The target was a Rieske domain-containing protein from Euteleosteomorpha.

Target sequence: MEDRGEGEEPAAGLHFVGMKEDLIKAKRSFRTLEGRDILVLYHQEMFYALDFHCYHAGGPLQNGDIEEFDGKLCIVCPKHKYKISLAEGESIYRATNPYDPVPTTRWYSKGIKQRVHTVTETDGDVYVTLSHMSRFIESDYFQGEKGKAERERMEAEDSSKKSNTTS

Starting binder sequence: SISPMMLVQAIANFKDRAEAIAYLERILRKLQDPNRKYFKKATDEERREAIALAERRLRELAQ

Every structure and change in binding described here was predicted by computation rather than measured.

## Methionine 6 to asparagine

Replacing methionine 6 with asparagine in the binder's first helix decreased predicted affinity. Met6 had rested against the target's Glu9 and Pro10, whereas the shorter, polar asparagine only grazed Glu9. The binder shifted, bringing its Ile11 and Phe14 against target Phe16, but its Ile2 left that ring and its Asn13 lost hold of target Thr32 and Leu33. The starting design remained the parent sequence.

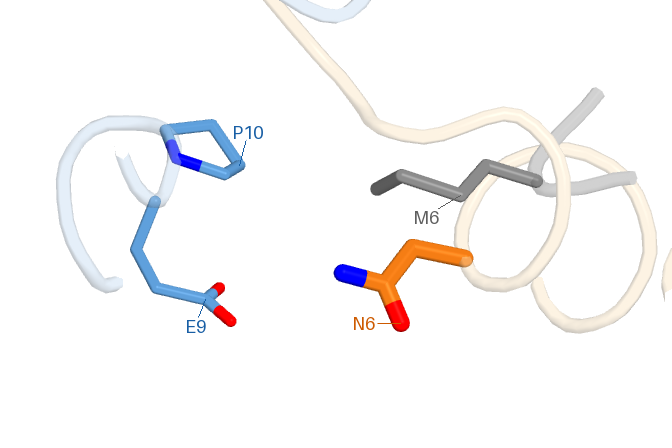
Methionine 6 to asparagine, with the old side chain in gray, the new one in orange, and target Glu9 and Pro10 in blue. Each close-up shows one of several predicted models, with close polar atoms joined by dashes; a bond that most other predictions lack is treated as absent in the text.

## Asparagine 13 to glycine

Computed binding went down when asparagine 13, at the end of the first helix, became glycine. Asn13 had lain against target Leu33 and shared a main-chain hydrogen bond with target Thr32, but the variant could not be placed reliably. Glycine can still make such a bond, so the likelier costs were the missing side chain and a looser helix end.

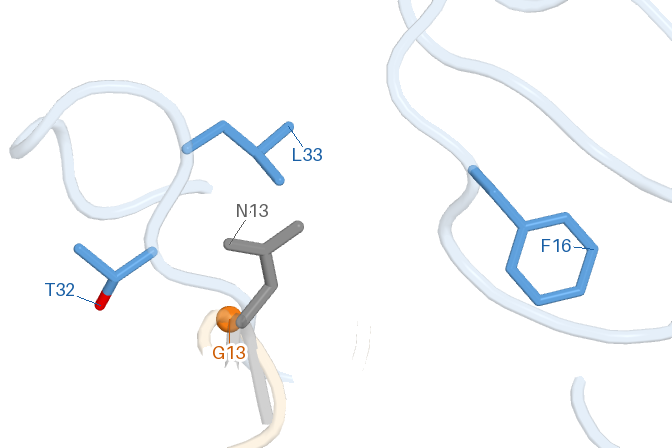
Asparagine 13 to glycine, with target Phe16, Thr32 and Leu33.

## Lysine 15 to proline

Changing lysine 15 to proline, in the loop after the first helix, greatly increased predicted affinity. Lysine had touched only Phe30 of the target, while proline lay across Phe30, Arg31 and Thr32. Nearby, binder Asn13 gained a hydrogen bond to the backbone of target Phe16. Proline's ring restricts its own backbone, and it probably held the loop in a shape that suited this target strand. This variant became the parent sequence.

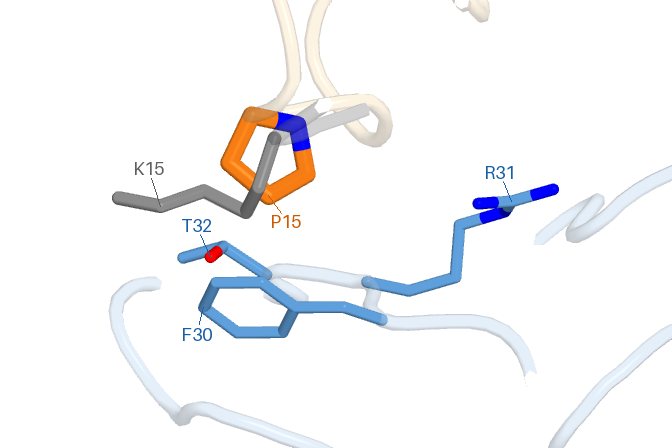
Lysine 15 to proline, with target Phe30, Arg31 and Thr32.

## Glutamate 55 to glutamine

Glutamate 55 to glutamine, in the third helix, was predicted to be harmful. Neither residue made lasting contact with the target, yet the binder shifted. Its Tyr23 reached target Gly18 and Met19 and its Ile11 met target Phe16, while its Asn13 lost its hydrogen bonds and packing with the target. The local contacts did not explain why removing this charge had such an effect.

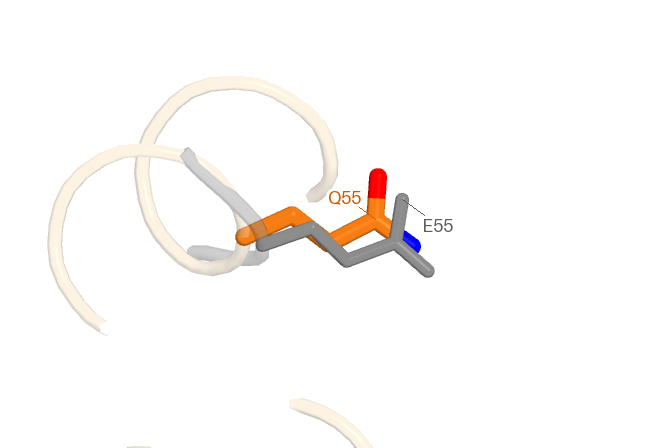
Glutamate 55 to glutamine, with no target residue near enough to show.

## Alanine 12 to methionine

The variant with alanine 12 changed to methionine, in the first helix, was expected to be a much weaker binder. Alanine had just brushed target Thr32, and methionine found no steady partner. The binder slid so that its Ile11 and Phe14 met target Phe16, its Ile2 left that residue, and its Asn13 lost the hydrogen bonds to target Phe16 and Thr32. There may have been too little room for a long side chain in the parent arrangement.

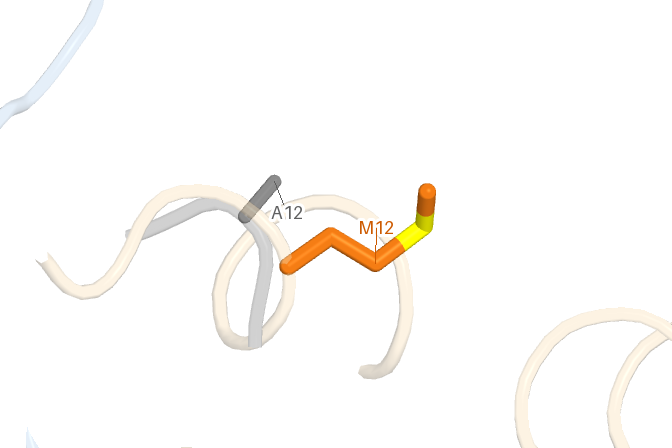
Alanine 12 to methionine, with no target residue close enough to draw.

## Phenylalanine 14 to isoleucine

Predicted affinity decreased with the loop replacement of phenylalanine 14 by isoleucine. Phe14 had leaned on target Arg31, whereas isoleucine met target Phe16, with the binder docked differently. A flat aromatic ring can lie along an arginine side chain, and branched isoleucine probably could not reproduce that fit despite being hydrophobic too.

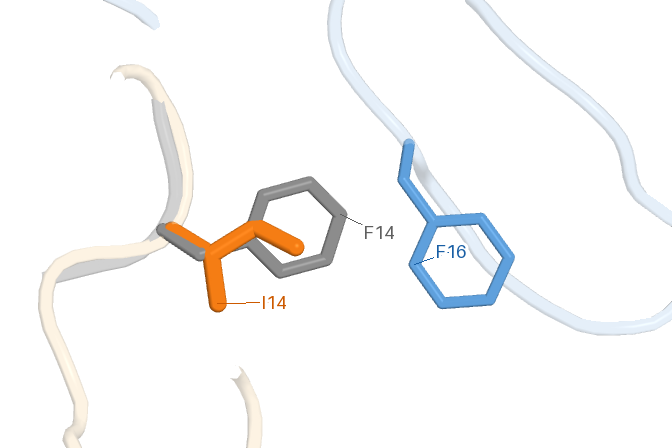
Phenylalanine 14 to isoleucine beside target Phe16, with the parent binder superimposed on the new pose.

## Proline 15 to arginine

Exchanging proline 15 for arginine brought computed binding down. Arginine kept the packing against target Phe30, Arg31 and Thr32 and added a hydrogen bond to Thr32 and a salt bridge to target Asp37. Binder Arg26 also paired with target Glu21. However, binder Asn13 lost its bond to the backbone of target Phe16, which suggested that the loop shape supported by proline was worth more than the added polar contacts. Pro15 stayed.

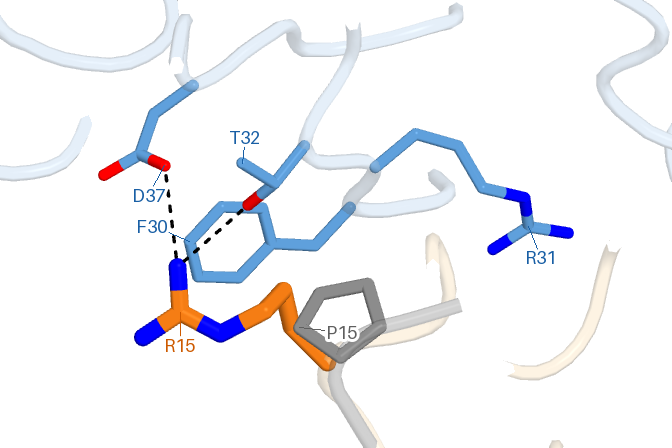
Proline 15 to arginine, with target Phe30, Arg31, Thr32 and Asp37.

## Proline 15 to glycine

Proline 15 to glycine was predicted to be very harmful. The packing against target Phe30, Arg31 and Thr32 disappeared, and the binder took up another position. Glycine offers neither a side chain to cover the strand nor proline's restraint on the loop. Losing both could explain why it cost more than arginine, which had at least kept the packing.

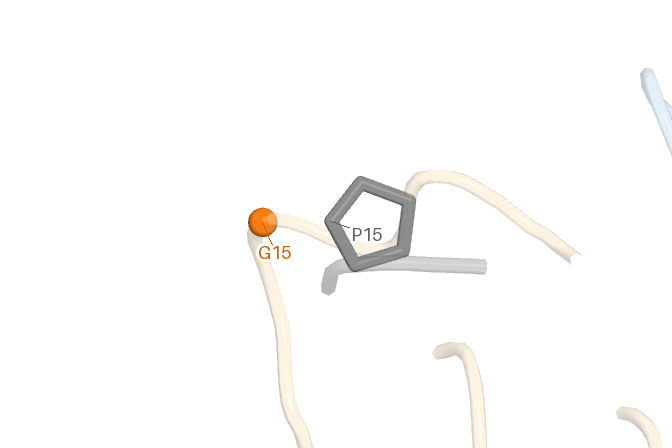
Proline 15 to glycine, with the parent binder laid over the new pose and no target residue near enough to show.

## Serine 1 to lysine

At the binder's amino terminus, changing serine 1 to lysine decreased predicted affinity. Serine had made only glancing contact with target Asp123. Despite its opposite charge, lysine formed no steady contact with that aspartate or any other target residue, and the binder docked differently. So small a local loss did not readily account for the rearrangement.

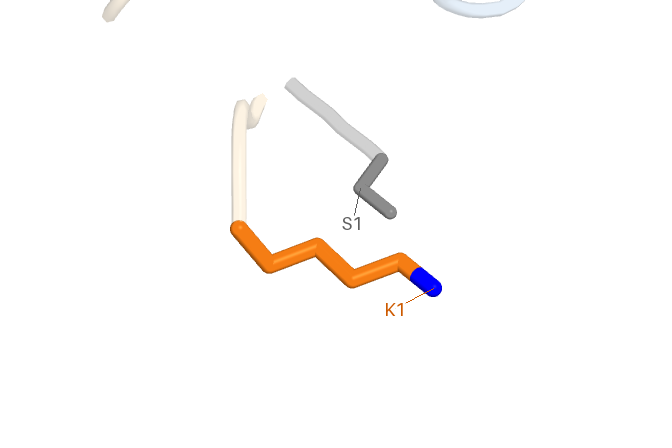
Serine 1 to lysine, with the parent binder overlaid on the new pose and no target residue within drawing range.

## Asparagine 13 to valine

Computed binding went down sharply when asparagine 13 became valine. The hydrogen bonds to target Phe16 and Thr32 and the contact with target Leu33 gave way to packing against target His15, in a different binding arrangement. Valine's side chain cannot hydrogen-bond to a backbone, and its branching close to the main chain may also have suited the helix end poorly.

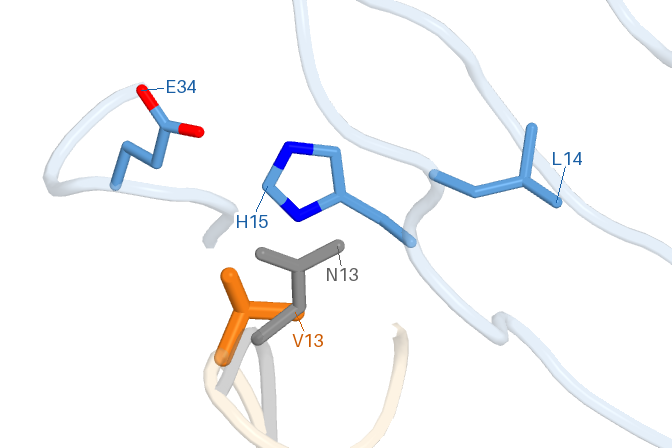
Asparagine 13 to valine near target Leu14, His15 and Glu34, with the parent binder superimposed on the new pose.

## Phenylalanine 14 to histidine

A much weaker binder was expected from changing phenylalanine 14 to histidine. The contact with target Arg31 vanished, nothing lasting replaced it, and the binder settled differently. Histidine is flat and aromatic but smaller and more polar. Taken with the isoleucine result, this suggested that the position needed both the shape and the hydrophobic surface of a phenyl ring.

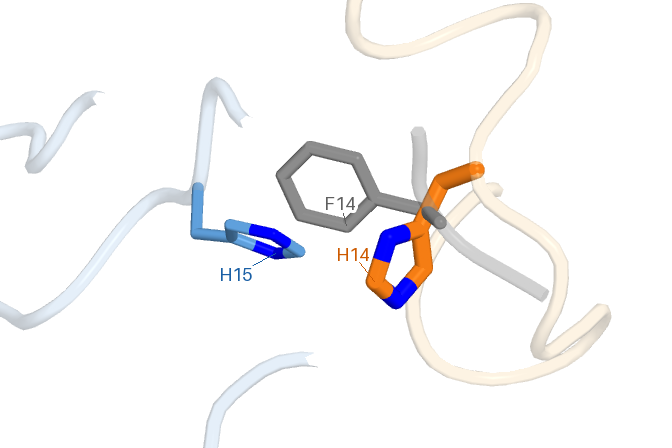
Phenylalanine 14 to histidine near target His15, with the parent binder laid over the new pose.

## Leucine 7 to tryptophan

Leucine 7 to tryptophan, in the first helix, was predicted to be harmful. Leucine had sat against target Phe16, and tryptophan kept that contact while extending to target Met19. The wider reach did not explain the loss, although the bulky indole may have crowded a surface that binder Ala10 and Tyr23 also used.

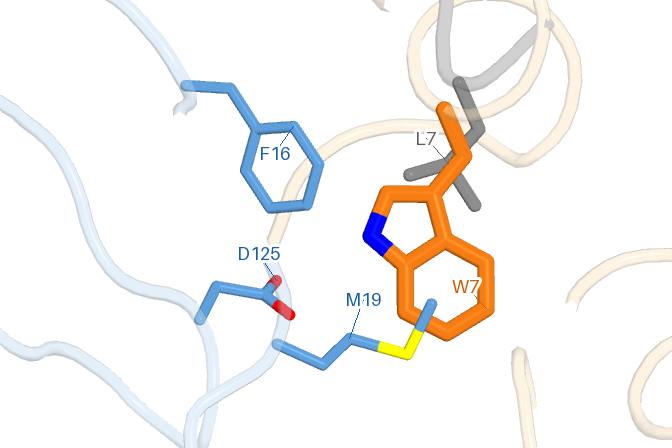
Leucine 7 to tryptophan, with target Phe16, Met19 and Asp125.

## Asparagine 13 to glutamine

Predicted affinity decreased steeply on replacing asparagine 13 with glutamine. Where Asn13 had engaged target Phe16, Thr32 and Leu33, the variant gave no dependable binding arrangement. Glutamine carries the same amide on a chain one carbon longer, so polarity alone seemed insufficient. The amide probably had to sit at just the right distance from the target's backbone.

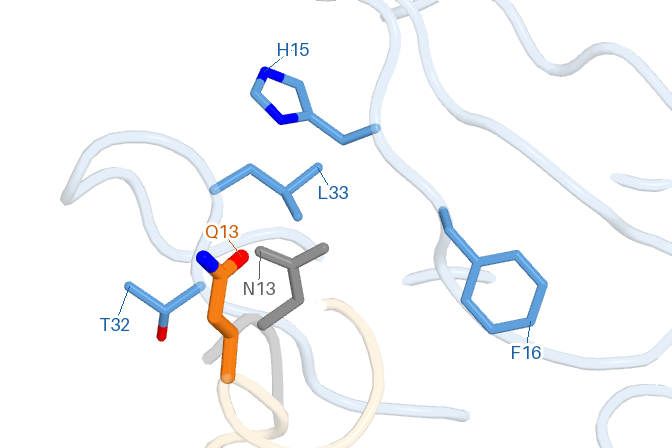
Asparagine 13 to glutamine, with the variant placed on the parent's pose beside target His15, Phe16, Thr32 and Leu33.

## Leucine 7 to alanine

Computed binding went up when leucine 7 became alanine. The small side chain gave up leucine's contact with target Phe16 and made no steady contact of its own. Elsewhere, binder Tyr38 gained a hydrogen bond to target Glu21, and binder Phe39 came to rest on target Met19. Less bulk may have let that loop settle against the target, a reading consistent with the tryptophan result. This variant, carrying Ala7 and Pro15, became the parent sequence.

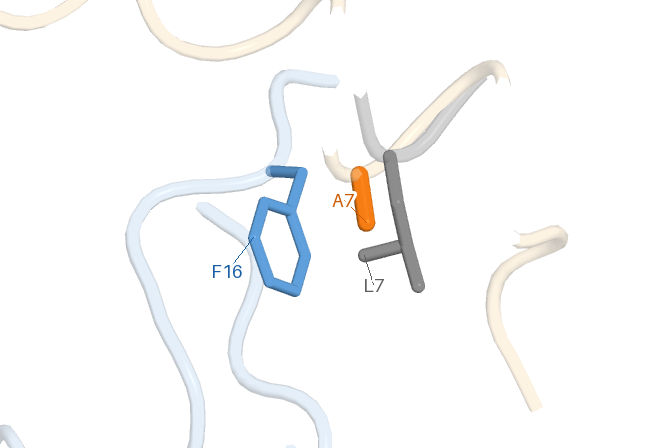
Leucine 7 to alanine, with target Phe16.

## Asparagine 13 to leucine

In the new parent sequence, asparagine 13 to leucine was predicted to be severely harmful. No reliable placement emerged to replace the one in which Asn13 had held target Phe16, Thr32 and Leu33. Leucine resembles asparagine in shape but lacks the amide. Together with glycine, valine and glutamine, it implied that both short reach and hydrogen bonding mattered here.

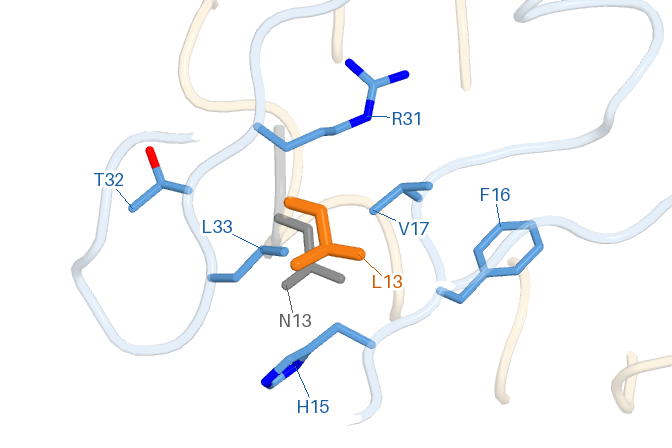
Asparagine 13 to leucine, with the variant placed on the parent's pose near target His15, Phe16, Val17, Arg31, Thr32 and Leu33.

## Phenylalanine 14 to isoleucine alongside Ala7

Changing phenylalanine 14 to isoleucine, now with Ala7 in the binder, again decreased predicted affinity. As before, the residue traded target Arg31 for target Phe16 and the binder docked differently. The preference for phenylalanine thus held with either leucine or alanine at position 7.

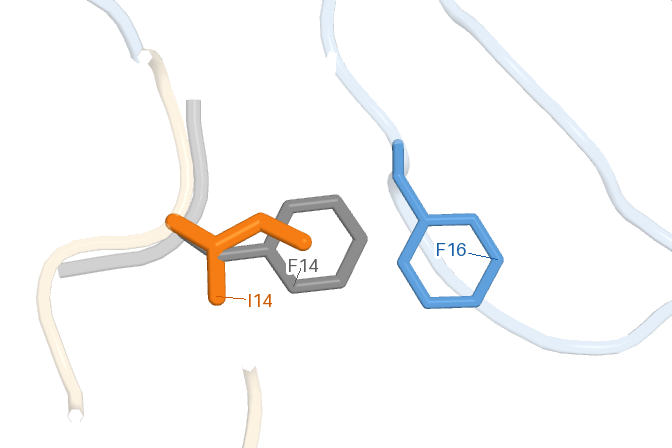
Phenylalanine 14 to isoleucine next to target Phe16, with the parent binder overlaid on the new pose.

## Tyrosine 23 to leucine

With tyrosine 23 changed to leucine in the second helix, the variant was expected to be a weaker binder. Both residues touched target Phe16, but with leucine the binder adopted a different pose. Tyrosine's broad ring may have set the helix against the target in a way that the shorter aliphatic side chain could not. The replacement was not kept.

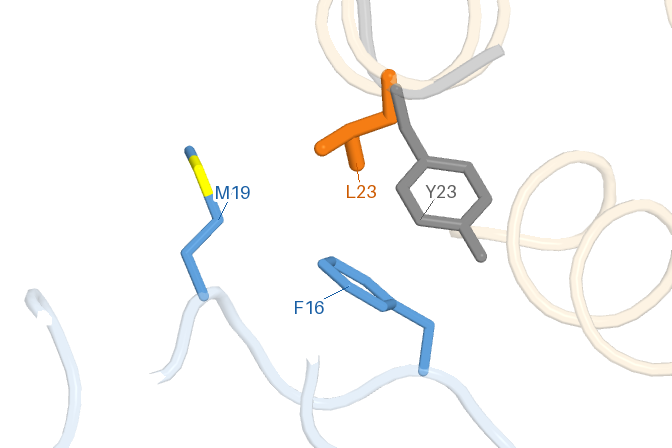
Tyrosine 23 to leucine near target Phe16 and Met19, with the parent binder superimposed on the new pose.

## The final design and what the predictions favored

The best design combined lysine 15 to proline with leucine 7 to alanine. Its predicted affinity was far higher than that of the start, and its interface was modelled with confidence.

Final binder sequence: SISPMMAVQAIANFPDRAEAIAYLERILRKLQDPNRKYFKKATDEERREAIALAERRLRELAQ

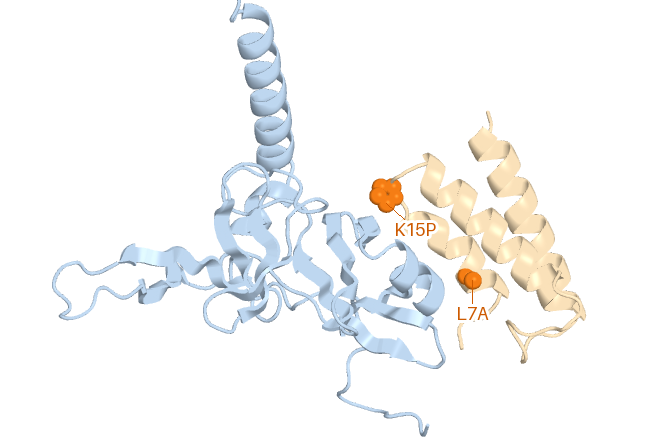
The final complex, with the target in pale blue, the binder in pale orange, and the replaced side chains, Ala7 and Pro15, as orange spheres.

The predictions favored a binder that fitted closely against the target's strands through positions 13 to 15. Binder Asn13 hydrogen-bonded to the backbones of target Phe16 and Thr32 and touched Leu33, and no replacement tried matched its short amide side chain. Position 14 did best with a hydrophobic aromatic ring against target Arg31, and position 15 with rigid proline across target Phe30, Arg31 and Thr32.

Beside this segment, binder Ile2, Ala10 and Tyr23 gathered around target Phe16, with tyrosine preferred to leucine at 23, while binder Ile27, Lys30 and Phe39 covered target Met19. Salt bridges joined binder Glu19, Arg26 and Lys30 to target Arg31, Asp22 and Glu21, respectively. Binder Tyr38 also hydrogen-bonded to target Glu21, and the backbone of binder Ile2 to target Asp125. Apart from Tyr23, these binder residues were never varied, so their individual worth remained untested.

The predictions also favored small side chains at binder positions 7 and 12, methionine at 6 and, for less evident reasons, Ser1 and Glu55. They argued against adding bulk to the first helix, loosening the loop after it, or gaining contacts at the expense of the hydrogen bonds made by binder Asn13.